Nanobody variants against a DUF4286 domain-containing protein

The target was a DUF4286 domain-containing protein from unclassified Bacteroidales, or possibly one domain of it: MIIFNTTYHVDDEIHSDYLDYIRSTFIPQALESGFLYEARLARIVAQHNEPGTSYSLQFRVKNSDTLRLWLNTSGDSLNKELVARFGSKIAGFVTLLEEID

The starting nanobody, numbered sequentially like the target, was: EVQLVESGGGLVQPGGSLRLSCAASGVTFSRYSMGWFRQAPGKGREFVATHINLEIGERTNYADSVKGRFTISRDNAGNSVYLQMNSLRAEDTAVYYCLFTRSFLISPDGAYAYWGQGTQVTVSS

All structures and binding effects described here were computed rather than measured.

1. Leu54Met, Ser103Met and Leu105Asp together gave a large predicted loss against the starting design, the first baseline. The variant could not be placed reliably. Originally, Leu54 in CDR2 touched target Val94, while in CDR3 Ser103 hydrogen-bonded to the backbone of target Gly92 and Leu105 nestled among target residues including Tyr8, Val83 and Ile90. Burying a charge among such nonpolar neighbours is usually costly, but no single mutation could be blamed.

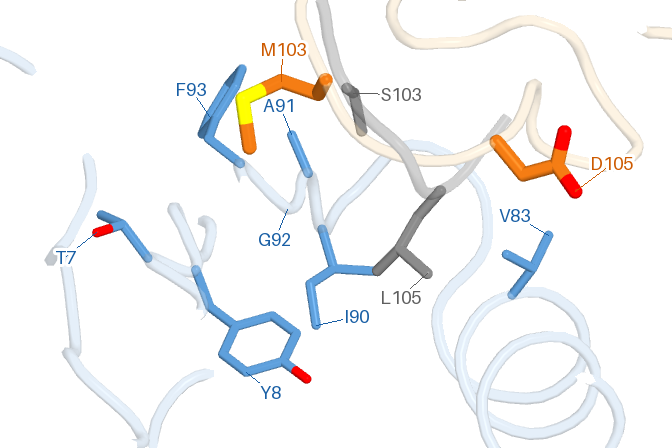
Leu105Asp and Ser103Met, laid onto the earlier pose near target Tyr8, Val83, Ile90 and Gly92, with old side chains gray, new ones orange and target residues blue. The close-ups each come from a single predicted structure, whose polar contacts are dashed; the text follows the consensus of the predictions, so the two can differ.

2. Arg102Leu in CDR3 was predicted to be harmful. Arginine had rested against target Phe93, and with leucine the binding mode became uncertain. Arginine's long chain and flat, charged tip can both suit an aromatic ring, so a shorter, purely nonpolar substitute may have been a poorer partner.

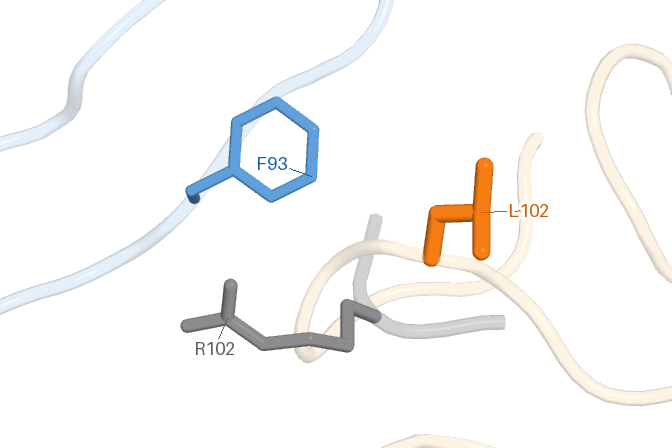
Arg102Leu, laid onto the earlier pose beside target Phe93.

3. The CDR3 combination Ser103Ile, Asp109Asn and Tyr112His was strongly disfavored by the calculation. No dependable complex emerged. Ser103 and Tyr112 had both contacted target Ala91 and Phe93, Tyr112 had hydrogen-bonded to target His9, and Asp109 had touched target Ser88. Removing the serine hydroxyl and shrinking the aromatic ring could each have hurt, but their effects were inseparable.

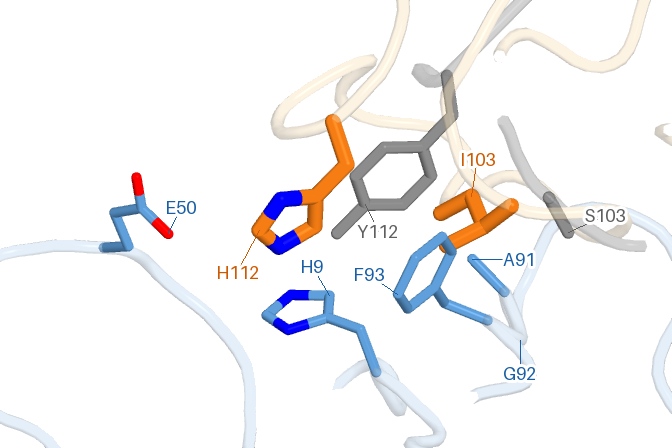
Ser103Ile and Tyr112His near target His9, Ala91, Gly92 and Phe93.

4. Ser103Gly, Leu105Phe and Gly110Glu, all in CDR3, also produced a large predicted loss. Glycine removed the side chain that had bonded to target Gly92, phenylalanine brought a rigid ring to leucine's site by target Tyr8 and Val83, and glutamate added charge where Gly110 had only grazed target Ser88. With no trustworthy model of the complex, the cause remained open.

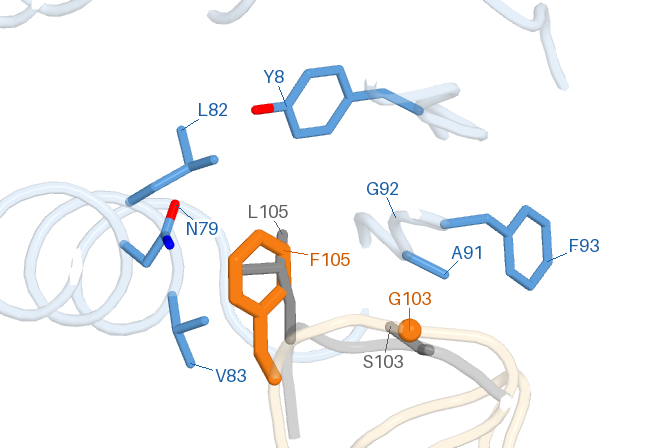
Leu105Phe and Ser103Gly near target Tyr8, Val83, Gly92 and Phe93.

5. Asp109Gly was predicted to be helpful and became the baseline. Aspartate had leaned on target Ser88, which glycine only brushed. Nearby, the binder's Ser107 gained contact with target Gly87 and a hydrogen bond to its backbone, although the binder's Tyr112 lost its bond to target His9. Glycine's conformational freedom may have let CDR3 settle more comfortably against this target loop.

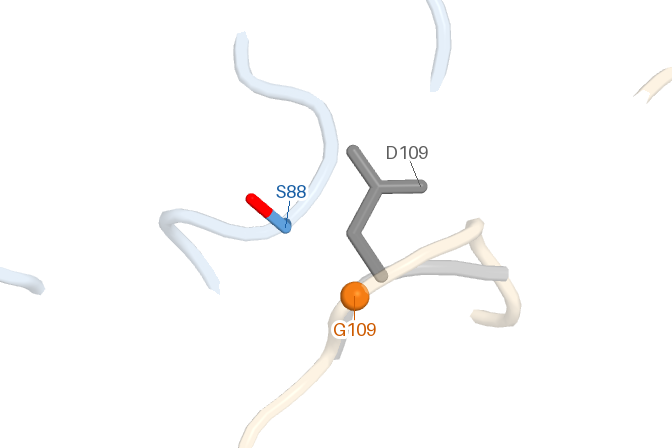
Asp109Gly beside target Ser88.

6. Ser103Met alone was predicted to be very harmful. Serine had sat against target Ala91 and bonded to the backbone of target Gly92, whereas the methionine variant found no convincing fit. This isolated one mutation from the first variant, and suggested that a long side chain without a hydroxyl was unsuited to lying so close to the target strand.

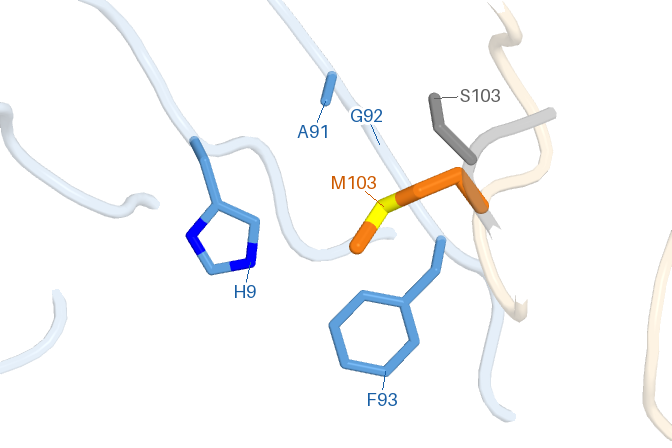
Ser103Met near target His9, Ala91, Gly92 and Phe93.

7. Gly57Val in CDR2 brought a predicted gain and joined Asp109Gly in the baseline. Glycine had made no lasting contact, but valine reached Arg68 and Leu71 on a target helix. Elsewhere in the binder, Leu105 picked up target Leu82 and Glu55 left target Leu96. A compact nonpolar group probably filled spare room beside the target's leucine and the hydrocarbon stem of its arginine.

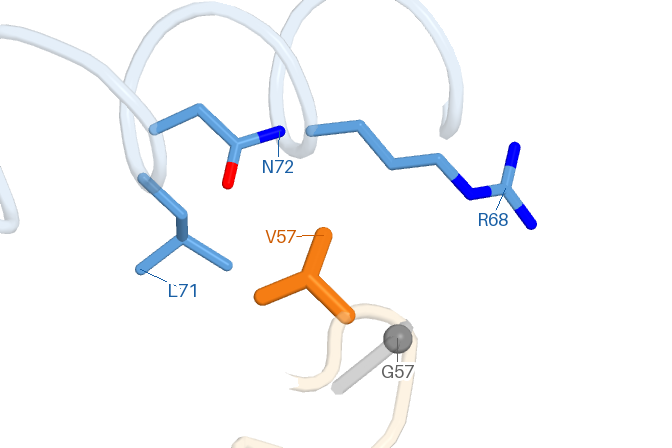
Gly57Val beside target Arg68, Leu71 and Asn72.

8. The calculation strongly disfavored Val57Ser with Ser103Asp and Leu105Phe. Their placement on the target was unresolved. Serine offered less nonpolar surface to target Arg68 and Leu71, aspartate put a charge beside the backbone of target Gly92, and phenylalanine needed more room near target Tyr8 and Ile90. Any of these might have contributed.

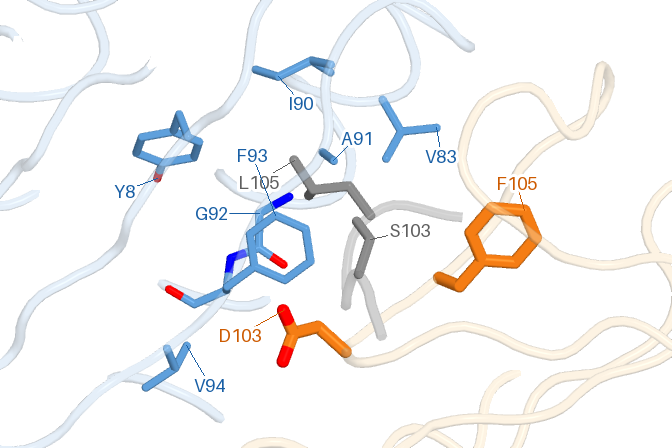
Leu105Phe and Ser103Asp, laid onto the earlier pose near target Tyr8, Val83, Ile90 and Gly92.

9. A large predicted loss followed from Arg31Ser, Val57Asn and Arg102Leu. Again the complex could not be modelled with confidence. Arg31 in CDR1 had had no regular target partner, while asparagine made the contact with target Arg68 and Leu71 polar. Arg102Leu, beside target Phe93, had already been disfavored alone, but its share here was unknown.

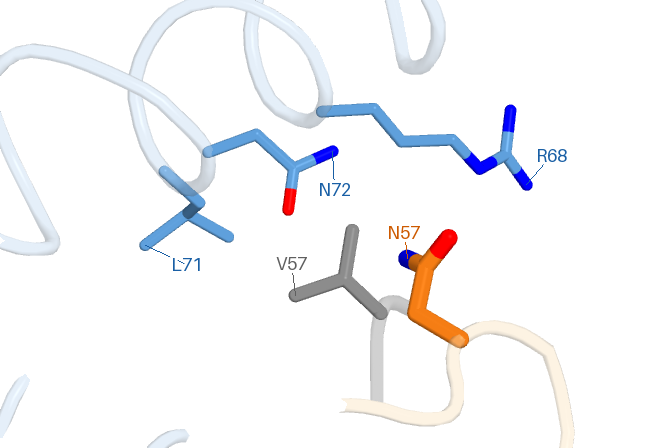
Val57Asn, laid onto the earlier pose near target Arg68, Leu71 and Asn72.

10. Leu54Phe in CDR2 was predicted to be very harmful. Leucine had only skimmed target Leu71, Asn79 and Val94, and phenylalanine held no persistent contact. The binder's Glu55 also lost target Val94, and its Phe104 lost contacts with target Thr6 and Gly92. Since the damage extended to both loops, leucine may have mattered mainly by positioning its neighbours.

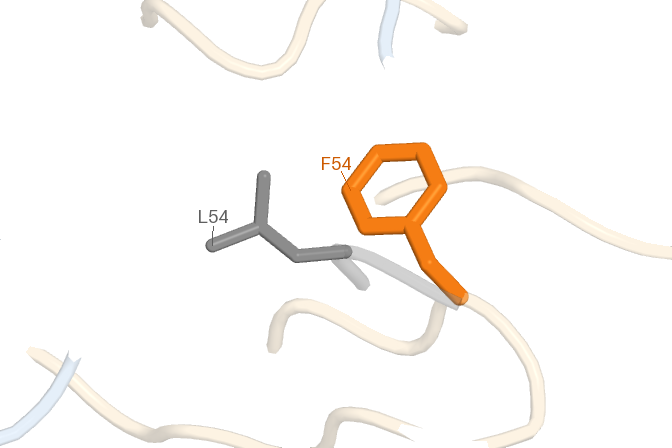
Leu54Phe, with the old binder laid onto the new pose and no target residue close enough to draw.

11. Thr28Asp and Met34Thr in CDR1, with Ala111Gly in CDR3, were favored by the calculation, and all three entered the baseline. Neither CDR1 position engaged the target before or after, and glycine gave up alanine's faint contact with target Ser88. The contacts did not explain the gain, nor could any one mutation be credited.

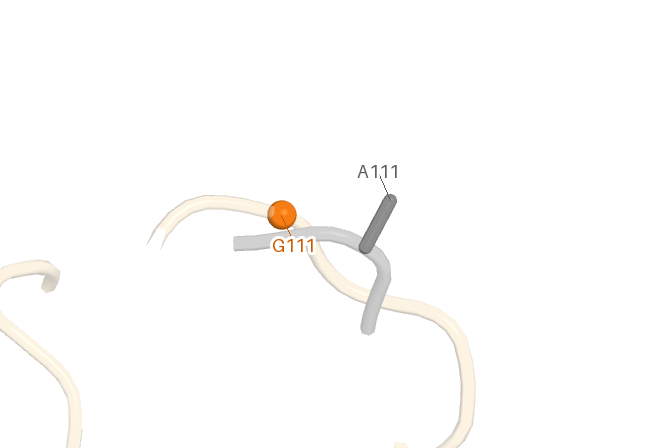
Ala111Gly, with no target residue close enough to draw.

12. Leu105Ala caused a large predicted loss. Leucine had fitted among target Tyr8, Asn79, Leu82, Val83, Ile90, Ala91 and Gly92, of which alanine reached only Ile90. The binder's Ser107 also lost its bond to target Gly87, and its Tyr112 parted from target Phe93. Leucine apparently anchored CDR3 by filling a largely hydrophobic pocket that a methyl group left mostly empty.

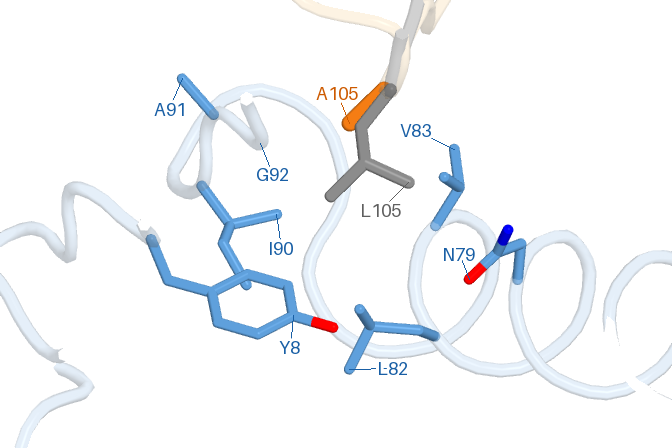
Leu105Ala among target Tyr8, Asn79, Leu82, Val83 and Ile90.

13. Val57Tyr was disfavored by the calculation. Tyrosine kept target Leu71 and added contact and a hydrogen bond with target Asn72, but surrendered target Arg68. The binder's Ile56 lost target Leu71, and Leu54 gained contact with target Val94 as Glu55 lost it. The bulky ring probably shifted CDR2, costing more in fit than the new bond repaid.

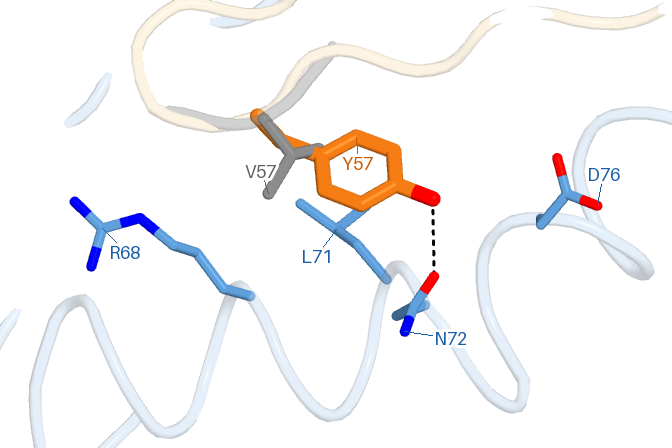
Val57Tyr near target Arg68, Leu71, Asn72 and Asp76.

14. Phe104Tyr in CDR3 was predicted to be harmful. Phenylalanine had contacted target Thr6, Asn79, Gly92, Phe93 and Val94, with a backbone-to-backbone hydrogen bond to Gly92. Tyrosine kept all but Phe93 and added hydrogen bonds to target Tyr8 and Asn79, yet the binder's Ser107 lost its bond to target Gly87. Accommodating the hydroxyl may have nudged the loop, and buried hydrogen bonds must also repay the cost of shedding water.

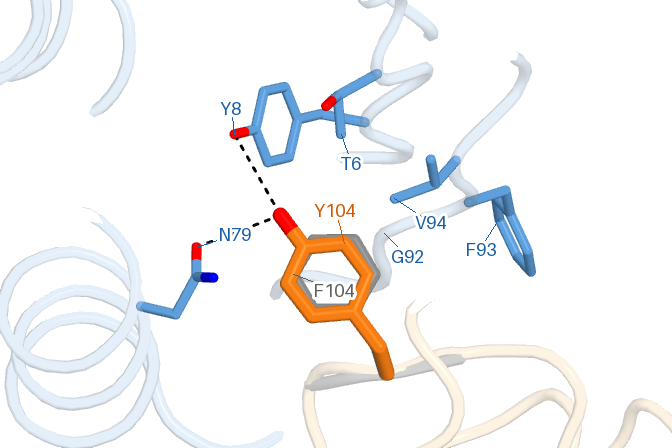
Phe104Tyr among target Thr6, Tyr8, Asn79, Gly92, Phe93 and Val94.

15. Phe104Leu likewise gave a predicted loss. Leucine preserved the backbone bond to target Gly92 and contact with target Asn79 and Val94, but lost the packing against Thr6, Gly92 and Phe93. In CDR2, Glu55 left target Val94, Val57 left target Arg68, and Arg59 switched its hydrogen bond to the backbone of target Asn72. Hydrophobicity alone seemed insufficient without the ring's broad, flat surface.

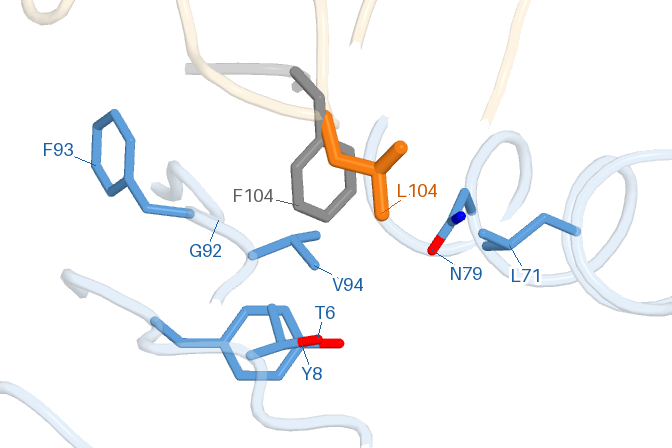
Phe104Leu near target Thr6, Asn79, Gly92, Phe93 and Val94.

16. The calculation disfavored Glu55Gly in CDR2. Glutamate had lain against target Val94, presumably through its hydrocarbon portion, whereas glycine made no sustained contact. The bond from the binder's Ser107 to target Gly87 disappeared too. Lost packing or a looser loop could have accounted for the result.

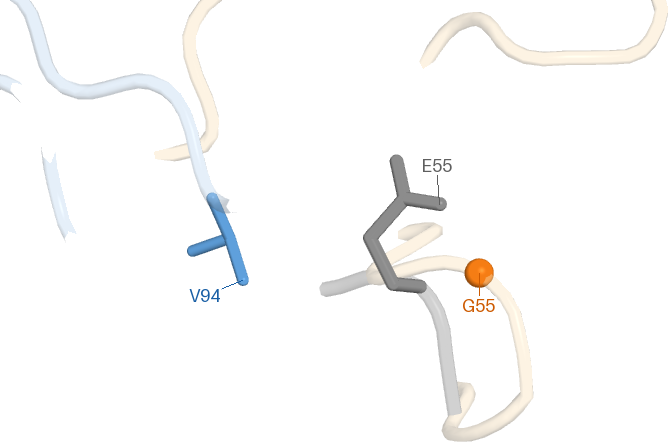
Glu55Gly beside target Val94.

17. Phe104Gly was predicted to be very harmful. Removing the ring that had spanned target Thr6, Asn79 and Val94 left no credible binding arrangement. Glycine could in principle still make the backbone bond to target Gly92, so the side chain was probably needed to hold that pairing in place, as tyrosine and leucine had done.

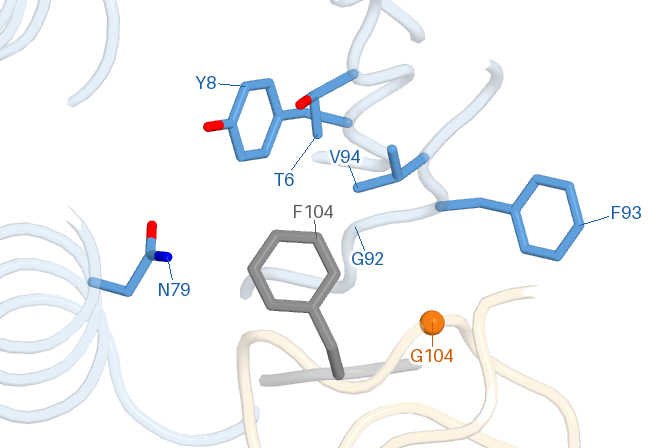
Phe104Gly near target Thr6, Asn79, Gly92, Phe93 and Val94.

18. Leu54Val led to a large predicted loss. Leucine's light contacts with target Leu71, Asn79 and Val94 vanished. In addition, the binder's framework Asn61 lost a hydrogen bond to target Lys80, and its Phe104 lost target Phe93. With both a larger and a smaller hydrophobic residue disfavored, leucine's particular shape appeared important, perhaps for supporting the binding loops.

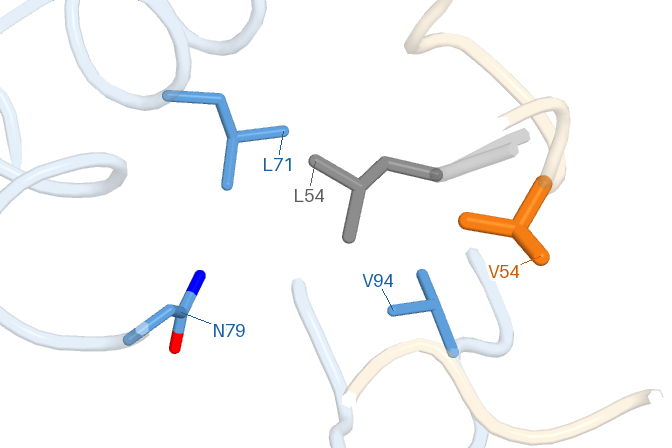
Leu54Val near target Leu71, Asn79 and Val94.

19. Arg59Lys in CDR2 was predicted to be harmless but brought no clear gain, so the baseline kept arginine. Lysine preserved the hydrogen bond to target Asn72 and the salt bridge to target Asp76. It lost arginine's packing against Asn72, but also avoided its closeness to the like-charged target Lys80. Either long, positive side chain seemed adequate.

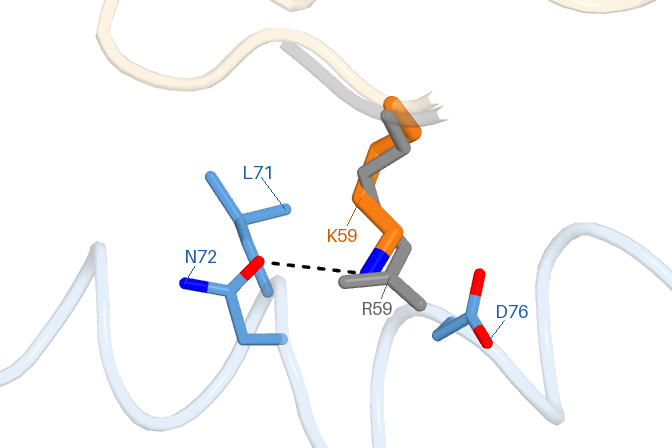
Arg59Lys near target Leu71, Asn72 and Asp76.

The best design overall was the baseline from variant 11, carrying Thr28Asp, Met34Thr, Gly57Val, Asp109Gly and Ala111Gly. It showed a large predicted gain over the start, and its interface was modelled with confidence.

Its sequence was: EVQLVESGGGLVQPGGSLRLSCAASGVDFSRYSTGWFRQAPGKGREFVATHINLEIVERTNYADSVKGRFTISRDNAGNSVYLQMNSLRAEDTAVYYCLFTRSFLISPGGGYAYWGQGTQVTVSS

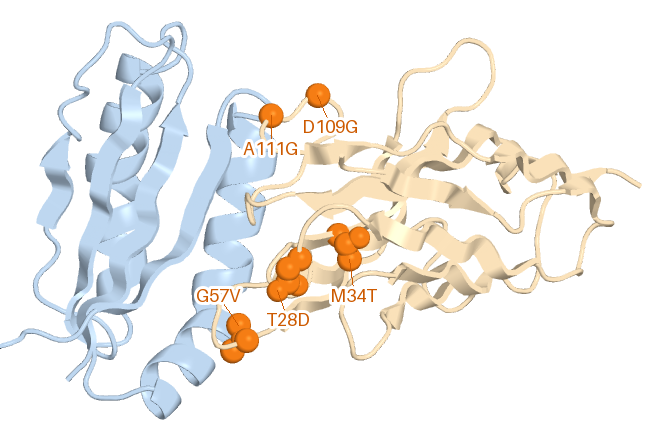
The whole final complex, with the target pale blue, the binder pale orange and side chains that differ from the start as orange spheres.

The predictions favored a binder anchored through CDR3 on the target strand around Gly92. Binder position 103 preferred a small hydrogen-bonding serine, 104 a phenylalanine reaching target Thr6 and Val94, and 105 a leucine filling the pocket by target Tyr8, Leu82, Val83 and Ile90. Arginine was favored over leucine at 102, beside target Phe93, which the binder's Tyr112 also touched. Glycine at 109 was favored, possibly because it helped the binder's Ser107 reach the backbone of target Gly87.

Along the target helices, the predictions favored a compact nonpolar valine at binder position 57 against target Arg68 and Leu71, and either arginine or lysine at 59 facing target Asn72 and Asp76. The binder's Ile56 also contacted this face but was never varied. Leucine at 54 and glutamate at 55 were worth keeping despite their modest contacts.

The changes to avoid, by these calculations, were shrinking the side chain at binder position 55, 104 or 105, placing methionine at 103, resizing Leu54, and introducing tyrosine at 57 or 104, where extra hydrogen bonds did not translate into better predicted binding.